# Mutating a nanobody against a STAS/SEC14 domain-containing protein

The target is a STAS/SEC14 domain-containing protein from Cytophagales.

Target sequence: MLTVAANERYDLKCDLNKNRMFITIKGLWKSKEGYLEDLEDACRKMQSGFTIHVDLTSMKPCGDIGIVHEHAQNTLMRYGLANTAEVQEDRALLRLTMAKYSDKSGMKKRVFFSHAEAEQWLDSLAK

Starting nanobody, numbered sequentially: QVQLQESGGGLVQPGGSLRLSCAASGRTLSDYDVSWFRQAPGKEREFVAVALTLRSRTFYADSVQGRFTVSRDDAKNTVYLQMNSLKPEDTAVYYCAIDEFKGPLRSRRYWGQGTQVTVSS

In silico complex, binder last:
Amino acid sequence: MLTVAANERYDLKCDLNKNRMFITIKGLWKSKEGYLEDLEDACRKMQSGFTIHVDLTSMKPCGDIGIVHEHAQNTLMRYGLANTAEVQEDRALLRLTMAKYSDKSGMKKRVFFSHAEAEQWLDSLAK
Amino acid sequence: QVQLQESGGGLVQPGGSLRLSCAASGRTLSDYDVSWFRQAPGKEREFVAVALTLRSRTFYADSVQGRFTVSRDDAKNTVYLQMNSLKPEDTAVYYCAIDEFKGPLRSRRYWGQGTQVTVSS
């Protein structure tokens, strides 16, 4: 396990054996200074076809997440992201907000309410 | 053609230190992300450390964080791995590697021949 960033706003970690990035978003998402730079640095360690496990269970949605979210998706896709497991709380507003942005990038994403189920799905995609 | 040569390996007691060197011919190392990997007998090769070109960032495996330091000497076309507070579990063959990118995608990785590090009392 490689830790790229760990702070009050987000965590970015990589398991290079699984070719998987772990992203945790904490608190309000409207200001994540340094996130896109840390994300690109993490991507440089991944091989094309990598997966991500995104933990949104501690995120508080706000009205202005789209720009940073879109840039993050574009960066991940450029570096060869294959599949995304997104873990969130079962809240209708959060689900609608996140669904609004995921289709723009062509990202292959599934939503889960359990970390164990997310990991099980991502592991099932391994060659 | 690229050749990478590691040096500085050897036998050391627990708690000791070693400095590994990775020298290149045929390429200028300052143009590449330079990584260190290690492989213990019967195990898969694992990441140890990297010096990115991007923002001059360095990253370490959690198992070596705070004990190992990667650095560059561009004038000597060499990258170093300073290994402090060595433990028996650090025993492995250590390899340096460079990653070549086409845009955001890694197009090729070149490996050195390896240098043995043995931590034993």

All structures and effects described here are predicted by models, and none has been tested experimentally.

## L52F+P104A

In the starting nanobody, the first template, Leu52 of CDR2 rests against target Asp41, and Pro104 of CDR3 against target Arg78 and Tyr79. Mutating both is computed to be strongly unfavorable. No reliable binding pose emerges, perhaps because phenylalanine crowds Asp41, although the two effects cannot be separated.

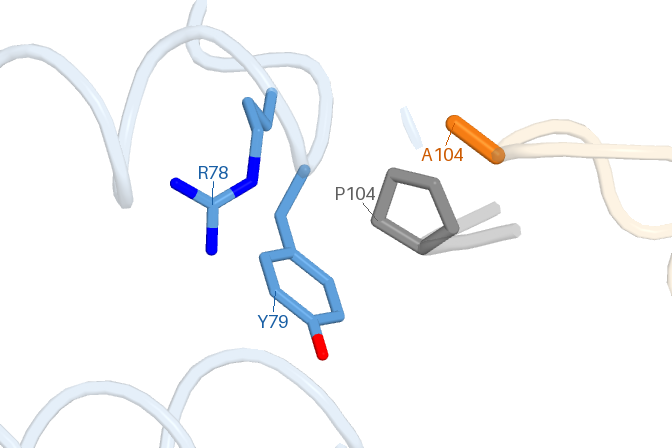
P104A overlaid on the template pose near target Arg78 and Tyr79, with the old side chain gray, the new orange and target residues blue. These views use one predicted model apiece and draw its polar contacts as dashes; a bond that most other predictions lack is treated as absent in the text.

## R57S+R106P

Arg57 in CDR2 forms salt bridges with target Asp38 and Asp41, while Arg106 in CDR3 only grazes target residues 44–47. This variant is computed to be highly unfavorable, with no dependable pose. Serine gives up the charge pairing, and proline may distort the loop.

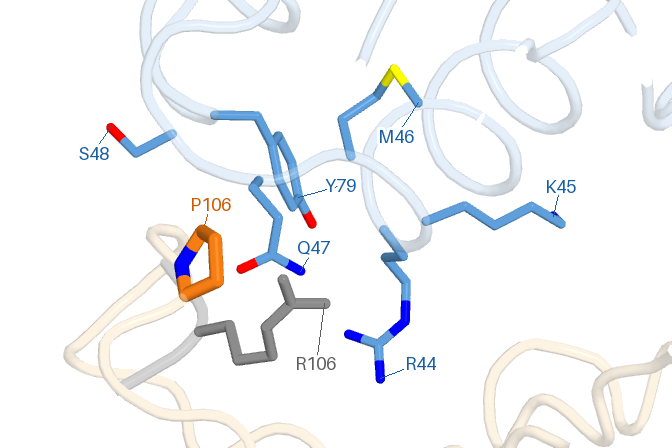
R106P beside target Arg44, Lys45, Met46 and Gln47.

## L52R+L54R+R106V

The CDR2 leucines lie along a target helix, Leu52 at Asp41 and Leu54 at Glu40 and Arg44; binder Arg106 makes only glancing contact. The computed effect is very unfavorable, and the nanobody's placement becomes uncertain. Despite the nearby acids, the new arginines may be too long or be repelled by target Arg44.

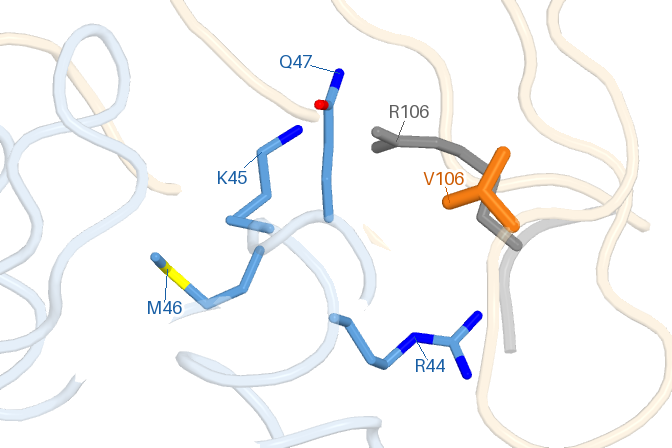
R106V overlaid on the template pose near target Arg44 through Gln47.

## R57K+P104A

These mutations replace Arg57, the partner of target Asp38 and Asp41, and Pro104, which touches target Arg78 and Tyr79. Together they are computed to be strongly unfavorable, leaving no trustworthy pose. Lysine keeps the charge, so arginine's reach and forked tip may matter, though this pair cannot establish that.

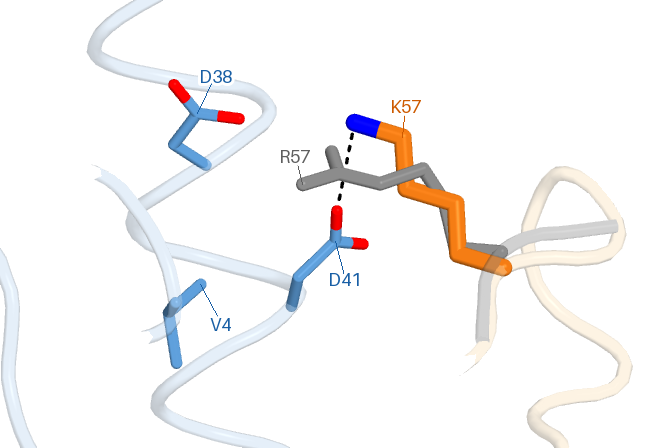
R57K near target Val4, Asp38 and Asp41.

## F59Y

Phe59 in CDR2 sits against target Leu2, Val4 and Asp41. Tyrosine here is computed to be favorable, and the variant becomes the template. The ring leaves Leu2 but stays against Val4 and Asp41, adding a hydrogen bond to Asp41 that plausibly explains the gain.

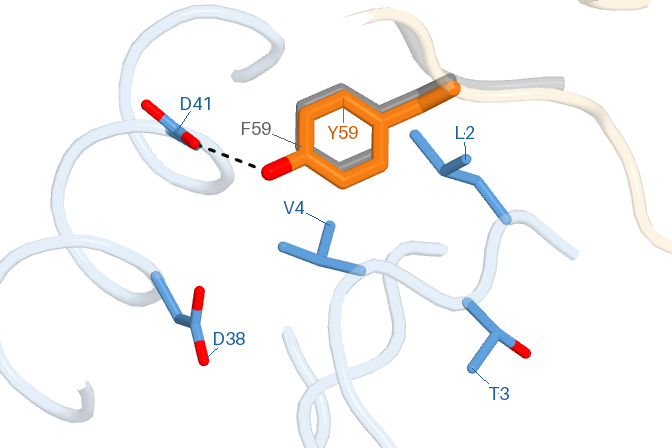
F59Y among target Leu2, Val4 and Asp41.

## R57Q

Glutamine replaces Arg57, which pairs with target Asp38 and Asp41. The mutation is computed to be highly unfavorable, and no convincing complex forms. A shorter, neutral amide probably cannot satisfy these neighboring carboxylates.

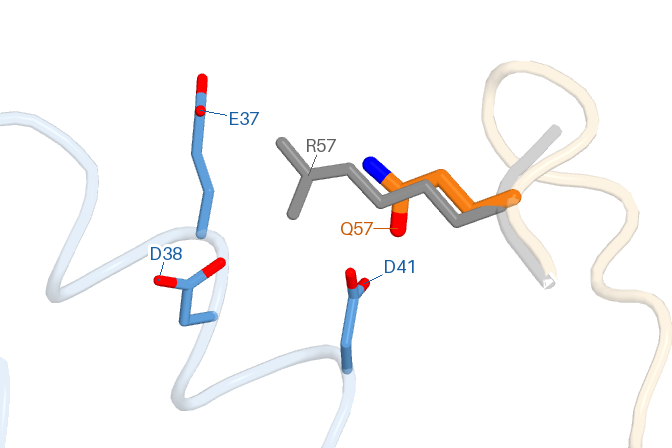
R57Q overlaid on the template pose near target Glu37, Asp38 and Asp41.

## P104A+R109Q

In CDR3, Pro104 contacts target Arg78 and Tyr79, while Arg109 holds a positive charge near target Lys45. The pair is computed to be favorable and is carried forward.

Ala104 retains proline's contacts, and Gln109 has no lasting partner. Binder Thr53 gains a hydrogen bond to target Arg44, and binder Arg106 to that residue's backbone, while binder Leu105 leaves target Tyr79. Relief of charge repulsion is a likely reason, though neither mutation is isolated. Because alanine is tolerated here, L52F and R57K become the likelier causes of the earlier losses.

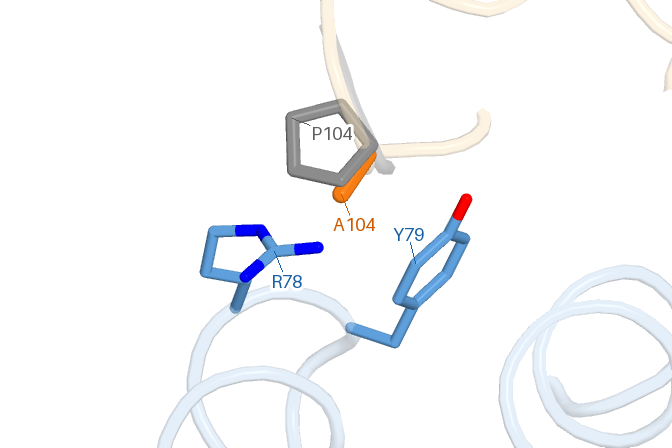
P104A against target Arg78 and Tyr79.

## R108K

Arg108 in CDR3 has no persistent contact with the target. Lysine is computed to be about neutral, so the template stays. It finds no partner either, consistent with a position outside the interface.

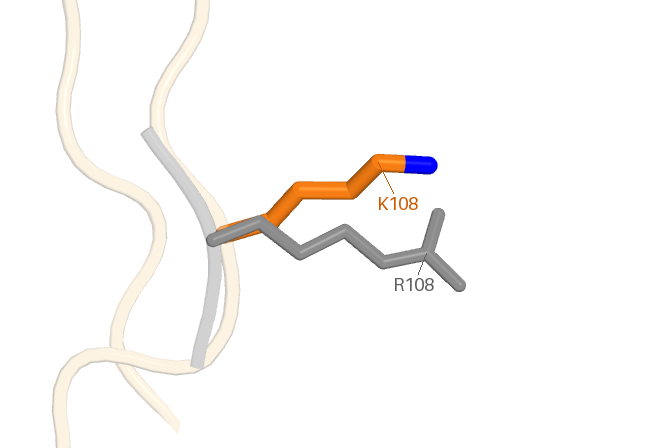
R108K, with no target residue close enough to show.

## D33E+F101Y+A104P

Target Arg44 forms a salt bridge with Asp33 of CDR1 and lies against Phe101 of CDR3; binder Ala104 touches target Arg78 and Tyr79. The combination is computed to be very unfavorable, with an unresolved pose. Earlier templates accommodate Pro104, so suspicion falls on the longer acid or the added hydroxyl near Arg44.

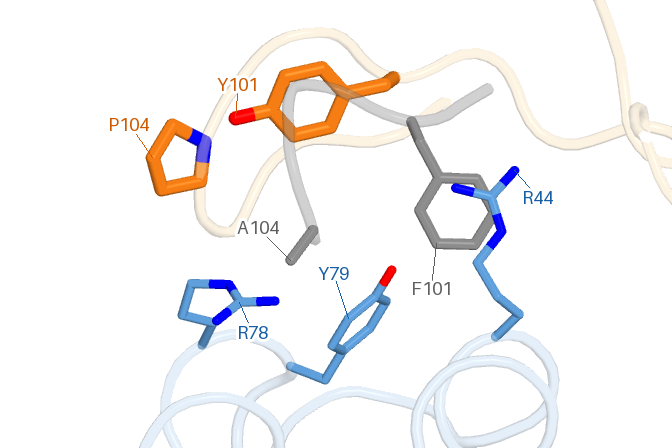
A104P and F101Y overlaid on the template pose near target Arg44, Arg78 and Tyr79.

## D33E+V50I+F101K

Binder Asp33 and Phe101 engage target Arg44, and Val50 in CDR2 meets target Lys45. Replacing all three is computed to be strongly unfavorable. No reliable pose results; lysine could repel Arg44, but the longer glutamate or bulkier isoleucine could also be responsible.

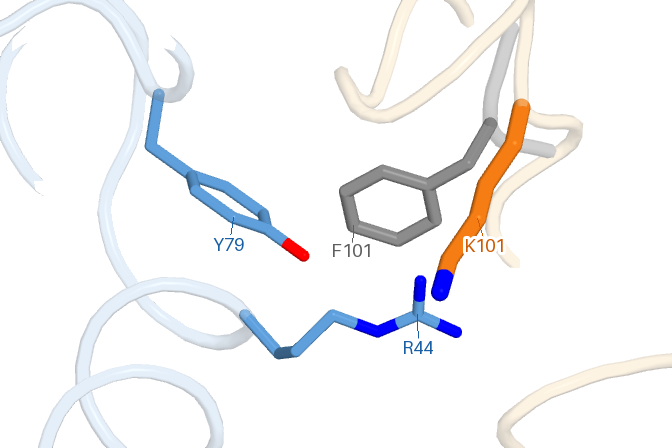
F101K overlaid on the template pose near target Arg44 and Tyr79.

## Y59L+S107T+R108K

Binder Tyr59 contacts target Val4 and hydrogen-bonds to target Asp41, whereas Ser107 and Arg108 in CDR3 lack stable partners. Computed to be favorable, this variant becomes the template.

Leu59 touches Val4 and Asp41 without the hydrogen bond, and Thr107 and Lys108 remain unengaged. Binder Arg57 now also hydrogen-bonds to the Val4 backbone and lies against Asp41. The smaller leucine may let that arginine settle closer. R108K alone changes little, but a contribution from S107T cannot be excluded.

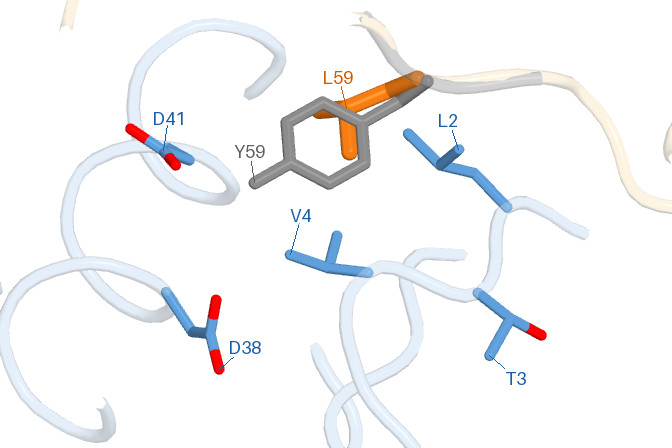
Y59L among target Leu2, Val4 and Asp41.

## R57H

Binder Arg57 now links the target's Val4 backbone, Asp38 and Asp41. With histidine, the computed effect is highly unfavorable. His57 offers only a hydrogen bond to Asp41, and binder Val50 and Thr53 lose their contacts with target Lys45 and Arg44. Binder Arg55 picks up a salt bridge to Asp38, apparently too little to compensate for the lost reach and charge.

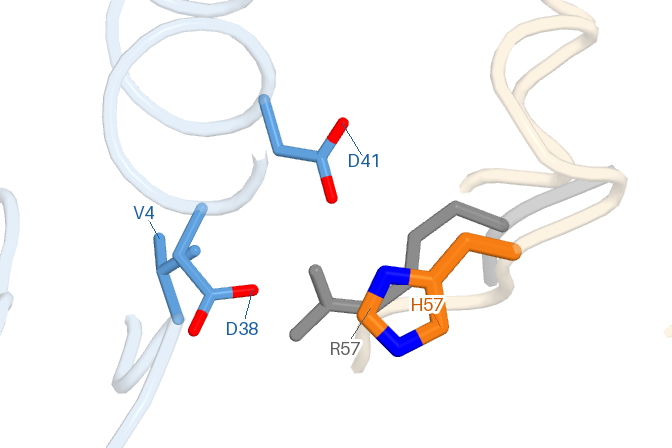
R57H near target Val4, Asp38 and Asp41.

## V50A+R55K

In CDR2, Val50 touches target Lys45, while Arg55 forms a salt bridge with target Asp41 and rests on target Glu37, hydrogen-bonding to its backbone. The pair is computed to be unfavorable. Ala50 hardly reaches Lys45, Lys55 disengages, and binder Thr53 and Leu54 lose their contacts too. Either mutation could be loosening this stretch of CDR2.

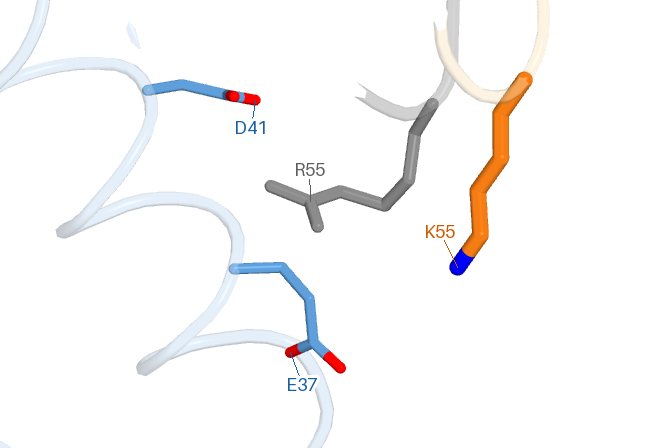
R55K near target Glu37 and Asp41.

## L59Y+R106D

Binder Leu59 lies against target Val4 and Asp41, and binder Arg106 hydrogen-bonds to the target's Gln47 and Arg44 backbone. This variant is computed to be very unfavorable.

Tyr59 regains its bond to Asp41, but Asp106 has no steady partner. Binder Arg57 loses its Val4 bond and Asp41 packing, and binder Phe101 leaves Arg44. New contacts, from binder Glu44 to target Asn17 and binder Lys102 to target Arg44, do not compensate. Since tyrosine serves well in earlier templates, R106D is probably the larger liability.

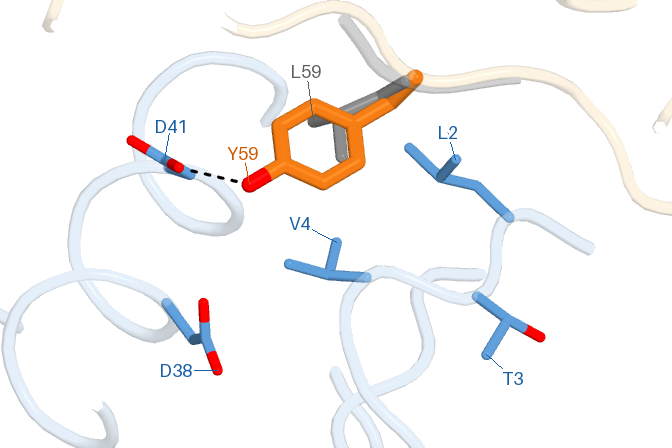
L59Y among target Val4, Asp38 and Asp41.

## R55H

Histidine replaces binder Arg55, which engages target Glu37 and Asp41. The computed effect is essentially neutral, and the template is retained. His55 touches both acids and hydrogen-bonds to Asp41, suggesting that a salt bridge is dispensable here if contact is preserved.

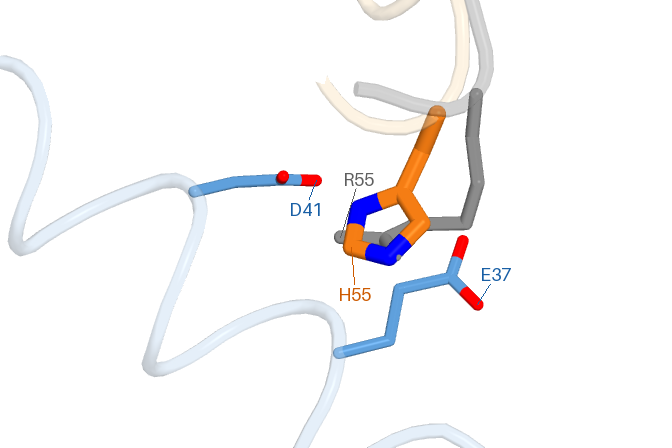
R55H near target Glu37 and Asp41.

## S35K+R55Q+L59K

Ser35 in CDR1 hydrogen-bonds to target Lys45; binder Arg55 and Leu59 both contact target Asp41. These mutations are computed to be strongly unfavorable, with no credible pose. Lys35 could repel Lys45, although the other changes may share the blame.

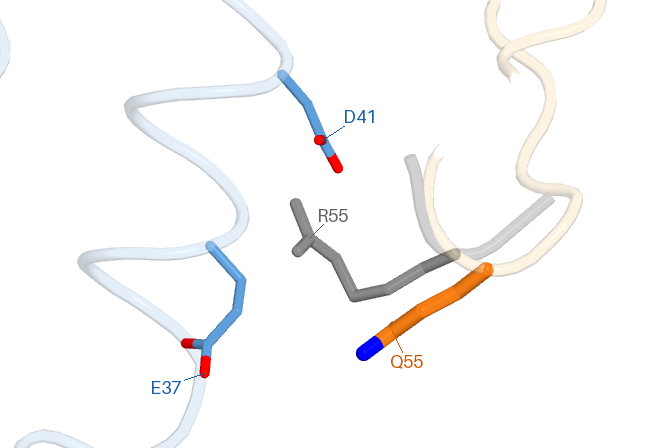
R55Q overlaid on the template pose near target Glu37 and Asp41.

## S35Y

Tyrosine replaces Ser35, the hydrogen-bond partner of target Lys45. It is computed to be highly unfavorable, and the binding geometry becomes uncertain. Both residues carry a hydroxyl, so the ring's bulk is the likely problem.

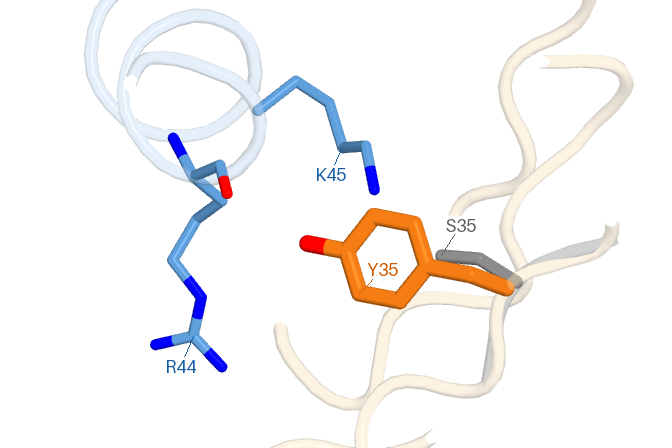
S35Y overlaid on the template pose near target Arg44 and Lys45.

## D33P

Binder Asp33 pairs with target Arg44. Proline here is computed to be very unfavorable, yielding no dependable complex. It removes the negative charge and may also strain the CDR1 backbone.

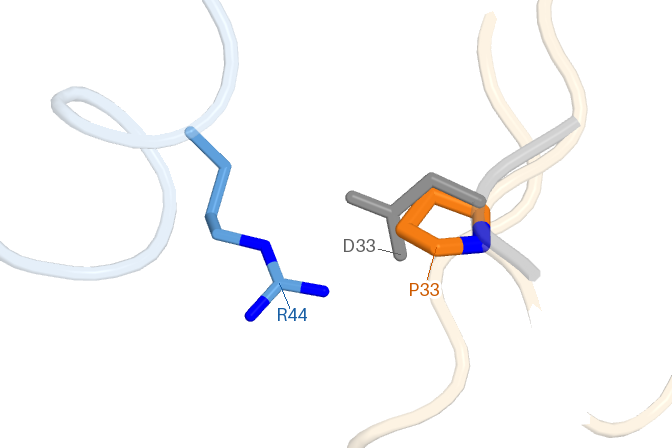
D33P overlaid on the template pose near target Arg44.

## The resulting design

The best design carries F59L+P104A+S107T+R108K+R109Q. It is computed to be far more favorable than the start, with a confidently predicted interface.

Final sequence: QVQLQESGGGLVQPGGSLRLSCAASGRTLSDYDVSWFRQAPGKEREFVAVALTLRSRTLYADSVQGRFTVSRDDAKNTVYLQMNSLKPEDTAVYYCAIDEFKGALRTKQYWGQGTQVTVSS

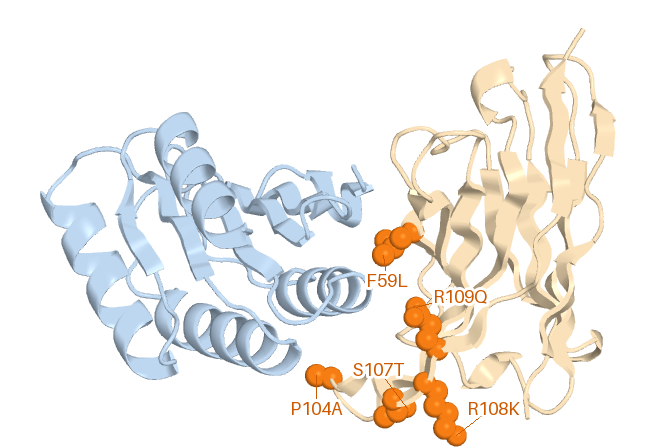
The final complex, with the target pale blue, the nanobody pale orange and mutated side chains as orange spheres.

## What this target wants from a binder

The predictions favor matching both charged parts of the target helix from Glu37 to Lys45. Its acidic part calls for arginine at binder position 57, while position 55 accepts arginine or histidine. Its basic part suits binder Asp33, a small hydroxyl at 35, and hydrogen bonds from Thr53 and Arg106.

Nonpolar binder residues Phe47, Val50, Leu52, Leu54, Leu59, Phe101 and Ala104 supply packing, and framework Asp62 holds the target's N-terminus, although positions 47 and 62 are never varied. A neutral residue at 109 appears preferable near target Lys45.

The predictions disfavor replacing Arg57, adding bulk at 35 and placing proline at 33. Less certainly, since the evidence comes from combined mutations, they also disfavor glutamate at 33, larger residues at 52, lysine at 55 or 101, and an acid at 106.